# A helical minibinder against LrpC, substitution by substitution

The starting design is a 78-residue minibinder that lays two helices against the HTH-type transcriptional regulator LrpC.

Target sequence: MDVTDYRIIEILQKDGRISMKDLGKIVGLTSPAVSERVKRLEESGVIEGYKAIVNPDALGRVIKAFIHIALPSDKYELFLETARKDPRIVECHHITGDDCSLLKVIVKDMYELENVIDSIKSIGTTKTSVILSTPIQTKSIL

Starting binder: MTPAERNATKDEYYRLRIRLNRVERQIHRVDDQLDRRRLRGIDDGTTRRLRRRLARLQRRQGRLEVKAIRVLRKLGYA

Here is the predicted structure of the unmutated complex.
């Protein structure tokens, strides 16, 4: 990857719907030339895809929290299946430390937060951290 | 705390959360505007007004967060 490829990646992380005309204008390439570079970055797996970023408040889901759960290894697959089916659980990470998983949940209110916690606390010990704010959301990894 | 008091506290947090989310969205919008101006090398009167607005929004966020922490502590989350 050269300097132009890195510039393309940085711009696309900020505006995934930018036209090839506008992207080419910024990086100093023709539309076909920049389109070929973008295609190569997609095919190589450097760019994994494009997704809409949704405002959860607009869907009434105004509460965000992290839930740590420590559970026995023989319950991990049951736990993971439960988490996959629950649309309130938007991320699940298997992390180091005491057989722990880290969940990110986005829910409509504190009643729903308690309900999520209750739905999994028979499987393991939970600790919940309610997100006060997210000063840095997603930024360019360059 | 009684179940009724706990439910009232959950409702109080919900109302604070709505206000916090609104302020945070405003902060992110101003941050994005300032970032675009920084990349373009623009530092004019509008840029200065945006910085002042950001500072006001951040102070409002801080005051709301203090209230939110107190409520979360009552619920056992802080």
């Amino acid at each position: 990857m050269d300097v132009t490829d890195y510039r393309i990646i940085e711009i696309l992380q900020k505006d995934g719907r930018i036209s090839m005309k506008d992207l080419g204008k910024i990086v100093g390439l023709t539309s076909p030339a920049v389109s070929e570079r973008v295609k190569r970055l997609e095919e190589s797996g450097v760019i994994e895809g494009y997704k809409a970023i949704v405002n959860p408040d607009a869907l009434g889901r105004v509460i965000k929290a992290f839930i740590h759960i420590a559970l026995p290894s023989d319950k991990y697959e049951l736990f993971l299946e439960t988490a996959r089916k629950d649309p309130r659980i938007v991320e699940c990470h298997h992390i180091t430390g005491d057989d722990c998983s880290l969940l990110k949940v986005i829910v409509k209110d504190m009643y729903e937060l308690e309900n999520v916690i209750d739905s999994i606390k028979s499987i393991g010990t939970t600790k919940t951290s309610v997100i006060l704010s997210t000063p840095i959301q997603t930024k360019s990894i360059l | 705390m009684t179940p009724a008091e706990r439910n009232a506290t959950k409702d109080e947090y919900y109302r604070l959360r709505i206000r916090l989310n609104r302020v945070e969205r405003q902060i992110h919008r101003v941050d994005d505007q300032l970032d675009r101006r920084r990349l373009r090398g623009i530092d004019d009167g509008t840029t200065r007004r945006l910085r002042r607005r950001l500072a006001r929004l951040q102070r409002r966020q801080g005051r709301l967060e203090v209230k939110a922490i107190r409520v979360l502590r009552k619920l056992g989350y802080a």

Helix 1 provides most of the interface. Its early turns meet target Met110, Tyr111 and Glu114, its middle crosses target Val62 and Ile63, and its later turns reach target Asp57 and the loop around Thr134. Helix 2 and the binder's tail lie along target Val130 and Leu132.

All structures and outcomes here are computed predictions, not laboratory measurements. Each mutant carries substitutions in the binder and is compared with the incumbent, the best design so far.

## 1. p.Glu65Asp

The substitution p.Glu65Asp is predicted to be neutral. On helix 2, Glu65 rests against target Leu132 and hydrogen-bonds to target Ser133. The shorter aspartate only grazes the leucine, suggesting that the hydrogen bond is dispensable. The starting design remains the incumbent.

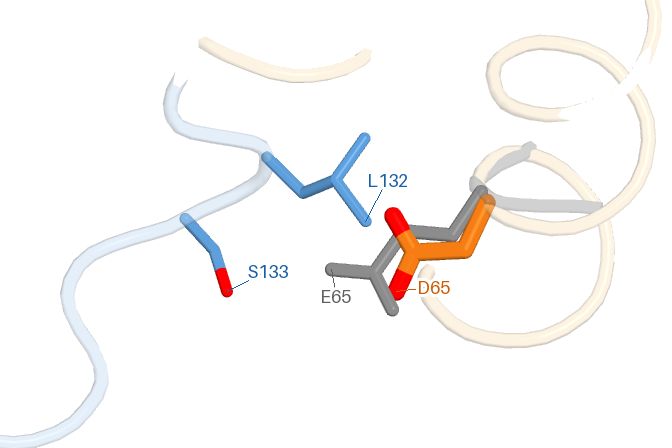
The p.Glu65Asp site, with the old side chain in gray, the new one in orange, and target Leu132 and Ser133 in blue. These views use one predicted model apiece and draw its polar contacts as dashes; the text counts only contacts that most of the models share.

## 2. p.Glu65Met, p.Ala68Glu and p.Leu72Met

Together, p.Glu65Met, p.Ala68Glu and p.Leu72Met rank about level with the incumbent and are not kept. Within helix 2, Met65 gives up the bond to target Ser133, Glu68 settles against target Leu132, and Met72 adds target Met110 to its Val130 contact. Binder Ile18, Ile69 and Tyr77 each lose some packing, so gains and losses may cancel.

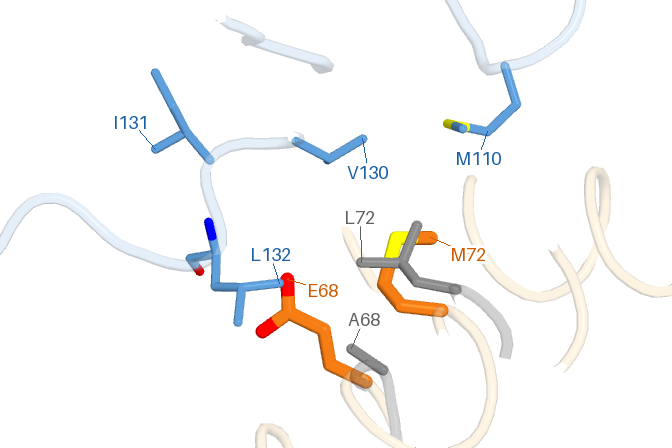
Substitutions p.Leu72Met and p.Ala68Glu beside target Met110, Val130, Ile131 and Leu132.

## 3. p.Tyr13Met

Predicted binding is far weaker with p.Tyr13Met, which is discarded. From helix 1, Tyr13 spans a hydrophobic patch formed by target Ile63, Met110 and Val130. Methionine reaches only Met110, and binder Arg25 stops packing against target Asp57. A flexible chain may fit this site less securely than a rigid ring.

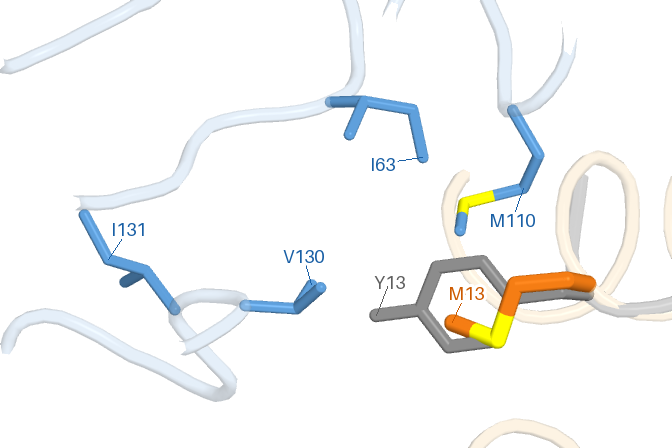
The p.Tyr13Met site among target Ile63, Met110, Val130 and Ile131.

## 4. p.Arg17Gln

The p.Arg17Gln mutant ranks higher and becomes the incumbent. Midway along helix 1, arginine lies against target Val62 and Ile63 and hydrogen-bonds to the target backbone at Ile131 and Leu132. Glutamine keeps all but the Ile131 bond. No added contact explains the gain, though a shorter, uncharged amide may be easier to bury beside hydrophobic residues while still bonding to the backbone.

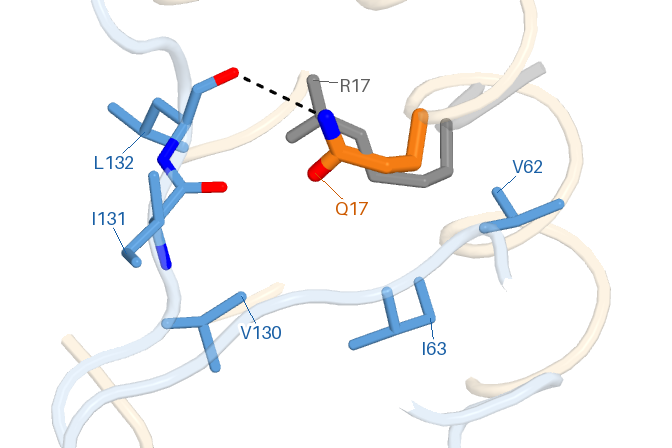
Substitution p.Arg17Gln with target Val62, Ile63, Ile131 and Leu132.

## 5. p.Arg6Val, p.Asn7Trp and p.Tyr77Trp

Combining p.Arg6Val, p.Asn7Trp and p.Tyr77Trp is predicted to be strongly deleterious, so the incumbent stands. Early in helix 1, Val6 forfeits the salt bridge to target Glu114. Trp7 still touches target Tyr111, but the hydrogen bonds to that residue from binder positions 7 and 11 disappear. In the tail, Trp77 retains tyrosine's partners and adds target Glu114. The polar losses are a plausible cause, although no substitution is isolated.

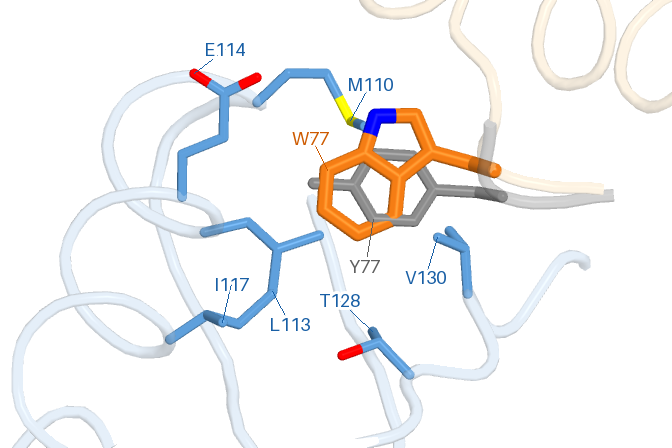
The p.Tyr77Trp site with target Met110, Leu113, Glu114, Ile117, Thr128 and Val130.

## 6. p.Tyr13Ile

The substitution p.Tyr13Ile is predicted to be harmless, but is not adopted. Like methionine, isoleucine keeps target Met110 and loses Ile63 and Val130, so those losses alone cannot explain mutant 3. Its stiffer branched shape, a new hydrogen bond from binder Tyr77 to target Glu114, or the presence of binder Gln17 might account for the difference.

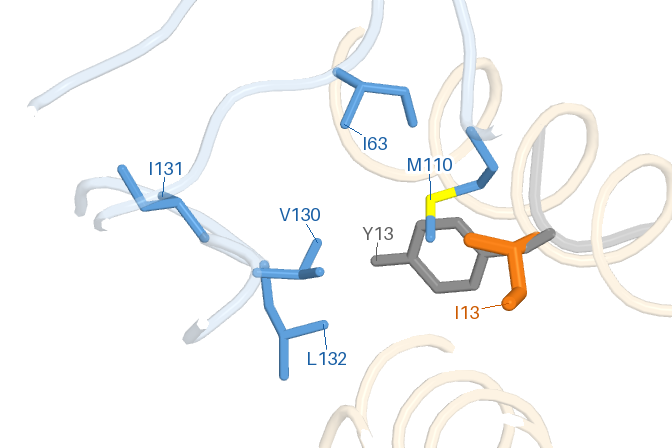
Substitution p.Tyr13Ile facing target Ile63, Met110, Val130 and Leu132.

## 7. p.Ala68Gly

With p.Ala68Gly, the ranking is essentially unchanged and the incumbent stays. Alanine and glycine both merely brush target Leu132, so this methyl group on helix 2 seems to contribute little.

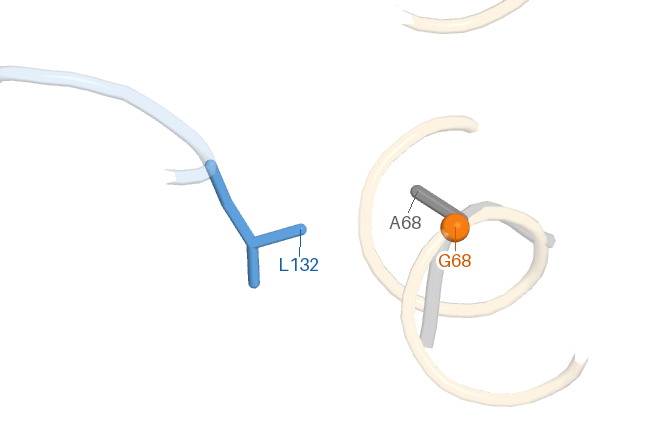
The p.Ala68Gly site next to target Leu132.

## 8. p.Tyr13Val, p.Leu20Gln and p.Tyr77Leu

The mutant carrying p.Tyr13Val, p.Leu20Gln and p.Tyr77Leu ranks lower and is dropped. Val13 contacts only target Met110. Leu77 retains target Thr128 but loses Met110, Leu113, Ile117 and Val130. Binder Gln20 and Gln61 now meet target Ser133, and binder Arg38 forms a salt bridge with target Glu10. These additions apparently fail to make up for the hydrophobic coverage lost with the two rings.

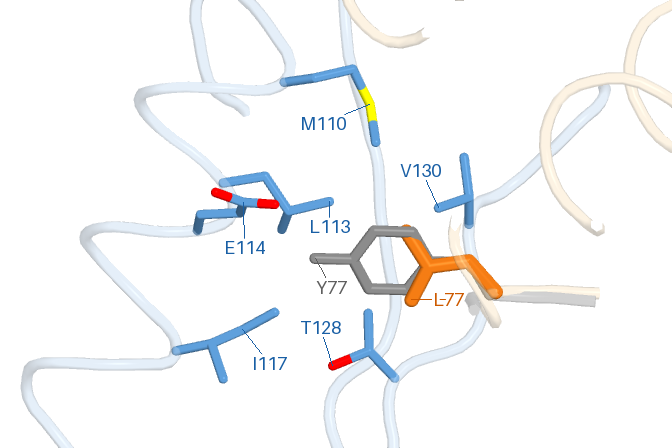
Substitution p.Tyr77Leu near target Met110, Leu113, Ile117, Thr128 and Val130.

## 9. p.Lys10Gln, p.Asp11Glu and p.Asn21Thr

With p.Lys10Gln, p.Asp11Glu and p.Asn21Thr, the design is predicted to bind far worse, and none is kept. Along helix 1, Gln10 replaces the salt bridge to target Glu114 with a hydrogen bond, while Glu11 preserves the bond to target Tyr111. Thr21 still touches target Asp57 but loses asparagine's hydrogen bonds to it and to the target Val62 backbone. Binder Gln17 also slips off Val62. Either the lost charge pair or the lost amide could be responsible.

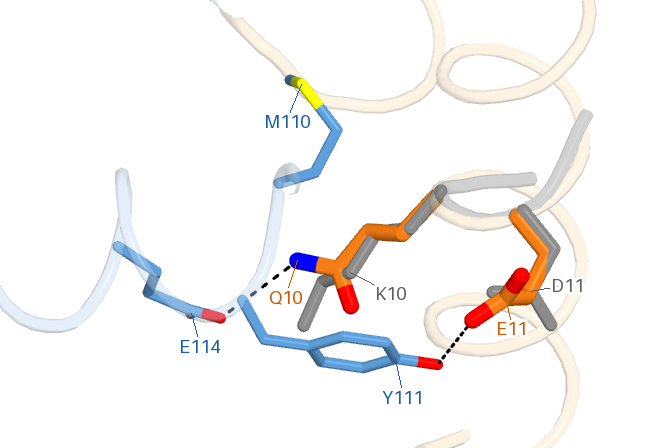
Substitutions p.Lys10Gln and p.Asp11Glu opposite target Met110, Tyr111 and Glu114.

## 10. p.Ile69Arg

Predicted binding is about the same after p.Ile69Arg, leaving the incumbent in place. Both side chains lean on target Leu132 from helix 2, with arginine's hydrocarbon stem presumably standing in for isoleucine.

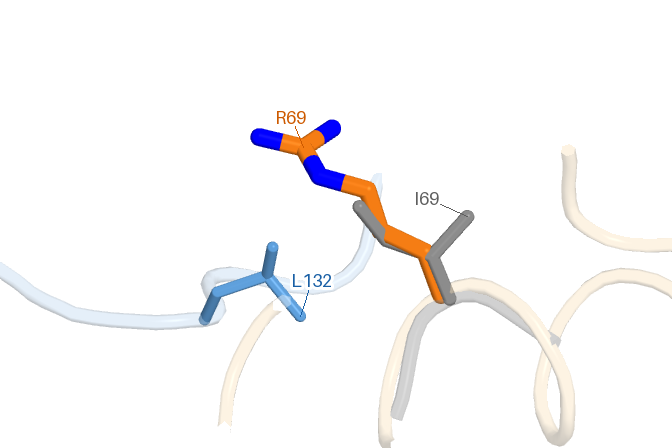
The p.Ile69Arg site alongside target Leu132.

## 11. p.Leu72Ala

The truncation p.Leu72Ala is predicted to be neutral and is not carried forward. Leucine sits against target Val130, which alanine scarcely reaches, and binder Lys10 loses its packing with target Glu114. This helix 2 contact appears to bear little load.

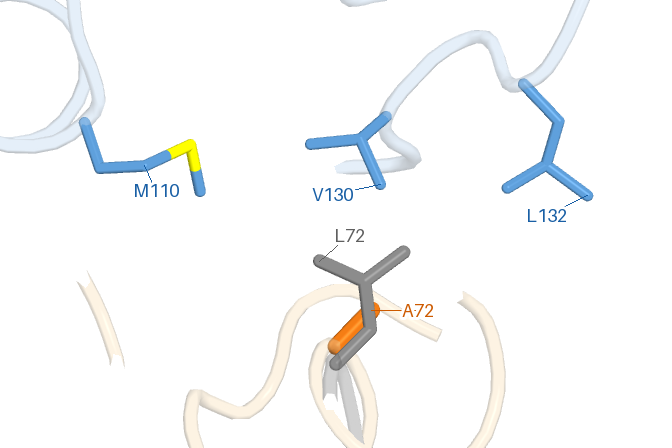
Substitution p.Leu72Ala with target Met110, Val130 and Leu132.

## 12. p.Ile18Val, p.Arg25Ala and p.Ile69Leu

The combination of p.Ile18Val, p.Arg25Ala and p.Ile69Leu ranks alongside the incumbent without replacing it. Val18 maintains contact with target Val62, Ala25 loses the salt bridge to target Asp57, and Leu69 no longer holds against target Leu132. Even a salt bridge can be expendable, perhaps because water solvates the separated charges well.

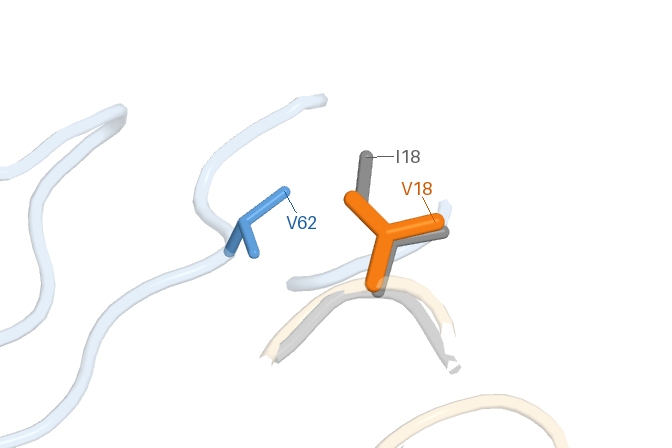
The p.Ile18Val site of this mutant beside target Val62.

## 13. p.Ile18Val

On its own, p.Ile18Val is predicted to be harmless, and the incumbent retains isoleucine. Valine is one carbon smaller yet still reaches target Val62 from helix 1, so a small branched side chain seems sufficient.

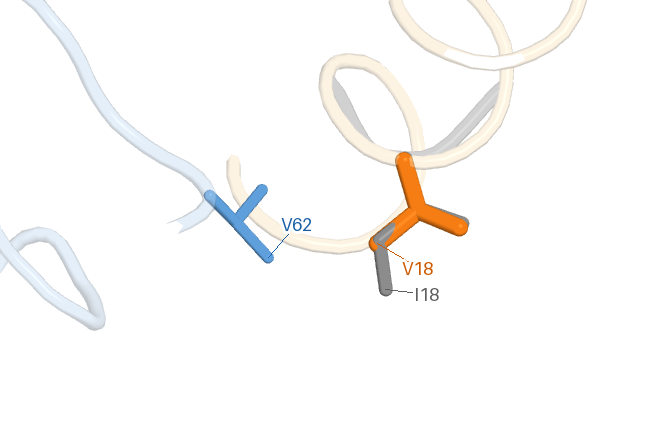
The single substitution p.Ile18Val with target Val62.

## 14. p.Gln17Met, p.Asn21Tyr and p.Glu24Tyr

Introducing p.Gln17Met, p.Asn21Tyr and p.Glu24Tyr makes predicted binding far weaker, and the mutant is set aside. The old helix 1 residues hydrogen-bond to the target backbone at Leu132, Val62 and Thr134, respectively. Their replacements still touch the target but make none of these bonds. Target Asp57 also loses its hydrogen bond from position 21 and its salt bridge with binder Arg25, while binder His28 leaves target Gln137. Bulk seems a poor replacement for this polar network.

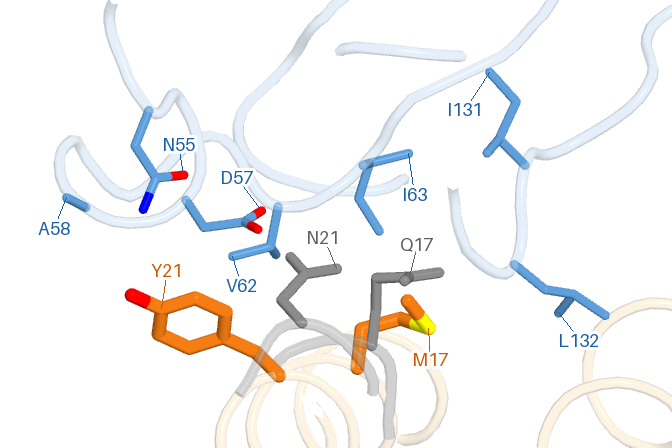
Substitutions p.Gln17Met and p.Asn21Tyr among target Asp57, Val62, Ile63 and Leu132.

## 15. p.Tyr13Phe, p.His28Trp and p.Ala68Gly

Together, p.Tyr13Phe, p.His28Trp and p.Ala68Gly are predicted to be beneficial, and all three join Gln17 in the new incumbent. Phe13 keeps tyrosine's hydrophobic partners and adds target Leu132. Trp28, like histidine, bonds to the target Thr134 backbone and rests on target Gln137. Gly68 makes no stable contact, and binder Arg25 now touches and hydrogen-bonds to target Asn55.

A ring without a hydroxyl may suit the nonpolar patch better. Since p.Ala68Gly alone is neutral, the aromatic substitutions are the likelier contributors, but their effects cannot be separated.

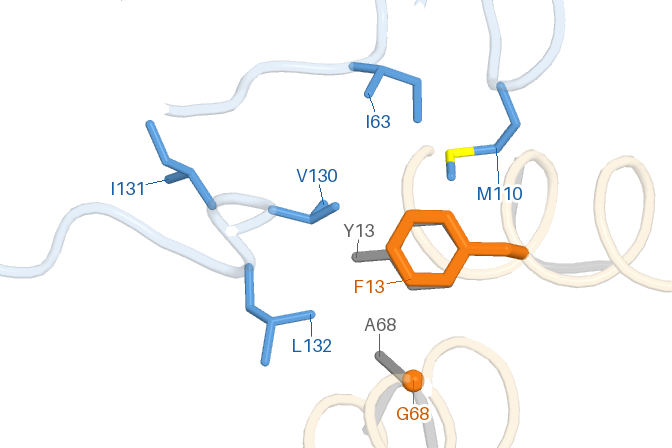
Substitutions p.Tyr13Phe and p.Ala68Gly with target Ile63, Met110, Val130 and Leu132.

## 16. p.Asn7Arg, p.Asn21Asp and p.Arg25Gly

The mutant with p.Asn7Arg, p.Asn21Asp and p.Arg25Gly ranks far lower and is rejected. Arg7 only skims target Tyr111, losing the hydrogen bond, and Gly25 abandons target Asn55. Asp21 gains a salt bridge to target Lys64, but loses asparagine's hydrogen bonds and brings a negative charge close to target Asp57. Repulsion, missing bonds and glycine's tendency to loosen helices could all contribute.

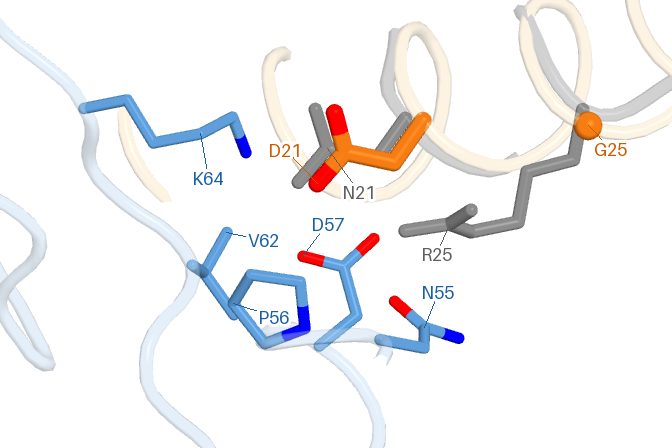
Substitutions p.Asn21Asp and p.Arg25Gly near target Asn55, Asp57, Val62 and Lys64.

## 17. p.Gln17Leu, p.Ile18Met and p.Leu75Phe

The set p.Gln17Leu, p.Ile18Met and p.Leu75Phe is predicted to be very harmful, so the incumbent holds. Leu17 keeps target Ile63 but loses Val62 and the Leu132 backbone bond. Met18 still meets target Val62, and Phe75 on helix 2 settles onto target Met110. Gains elsewhere, including a salt bridge from binder Glu24 to target Lys64, do not compensate. As in mutant 14, a nonpolar residue 17 is suspect, though it is never tested alone.

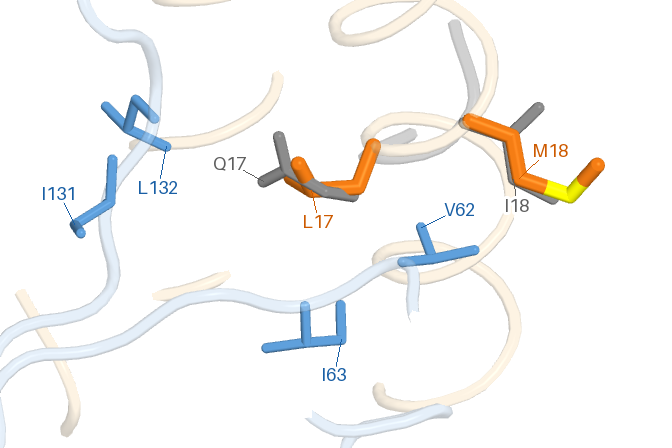
Substitutions p.Gln17Leu and p.Ile18Met beside target Val62, Ile63, Ile131 and Leu132.

## What LrpC wants from a binder

The best design overall is mutant 15, carrying p.Tyr13Phe, p.Arg17Gln, p.His28Trp and p.Ala68Gly. It ranks far higher than the start, and its interface is predicted with confidence.

Final binder: MTPAERNATKDEFYRLQIRLNRVERQIWRVDDQLDRRRLRGIDDGTTRRLRRRLARLQRRQGRLEVKGIRVLRKLGYA

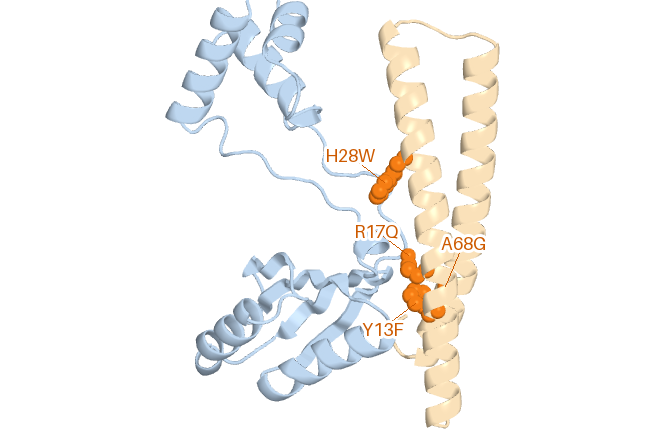
The final complex, with the target in pale blue, the binder in pale orange, and side chains that differ from the start as orange spheres.

The predictions favor an interface carried by helix 1, with hydrogen bonds flanking a hydrophobic center. Binder position 13 covers target Ile63, Met110 and Val130 with an aromatic ring, phenylalanine in the best design, although isoleucine is tolerated. Neutral amides are favored at binder positions 17 and 21, where glutamine bonds to the target Leu132 backbone and asparagine engages target Asp57 and the Val62 backbone. Only the gain from Gln17 is isolated by a single substitution.

Combined mutants also support keeping positive Arg6 and Lys10 opposite target Glu114, small polar Asn7 and Asp11 beside target Tyr111, hydrogen-bonding Glu24 and Trp28 at target Thr134, and aromatic Tyr77 over target Met110 and Val130. Binder positions 18, 65, 68, 69 and 72 appear more permissive, and position 25 accepts alanine.

The predictions argue against methionine at binder position 13 and, less directly, against nonpolar residues at 17, replacing Asn21 (including with an acid beside target Asp57), and shrinking the rings at 13 and 77 together. They favor adding packing only where the central hydrogen bonds survive.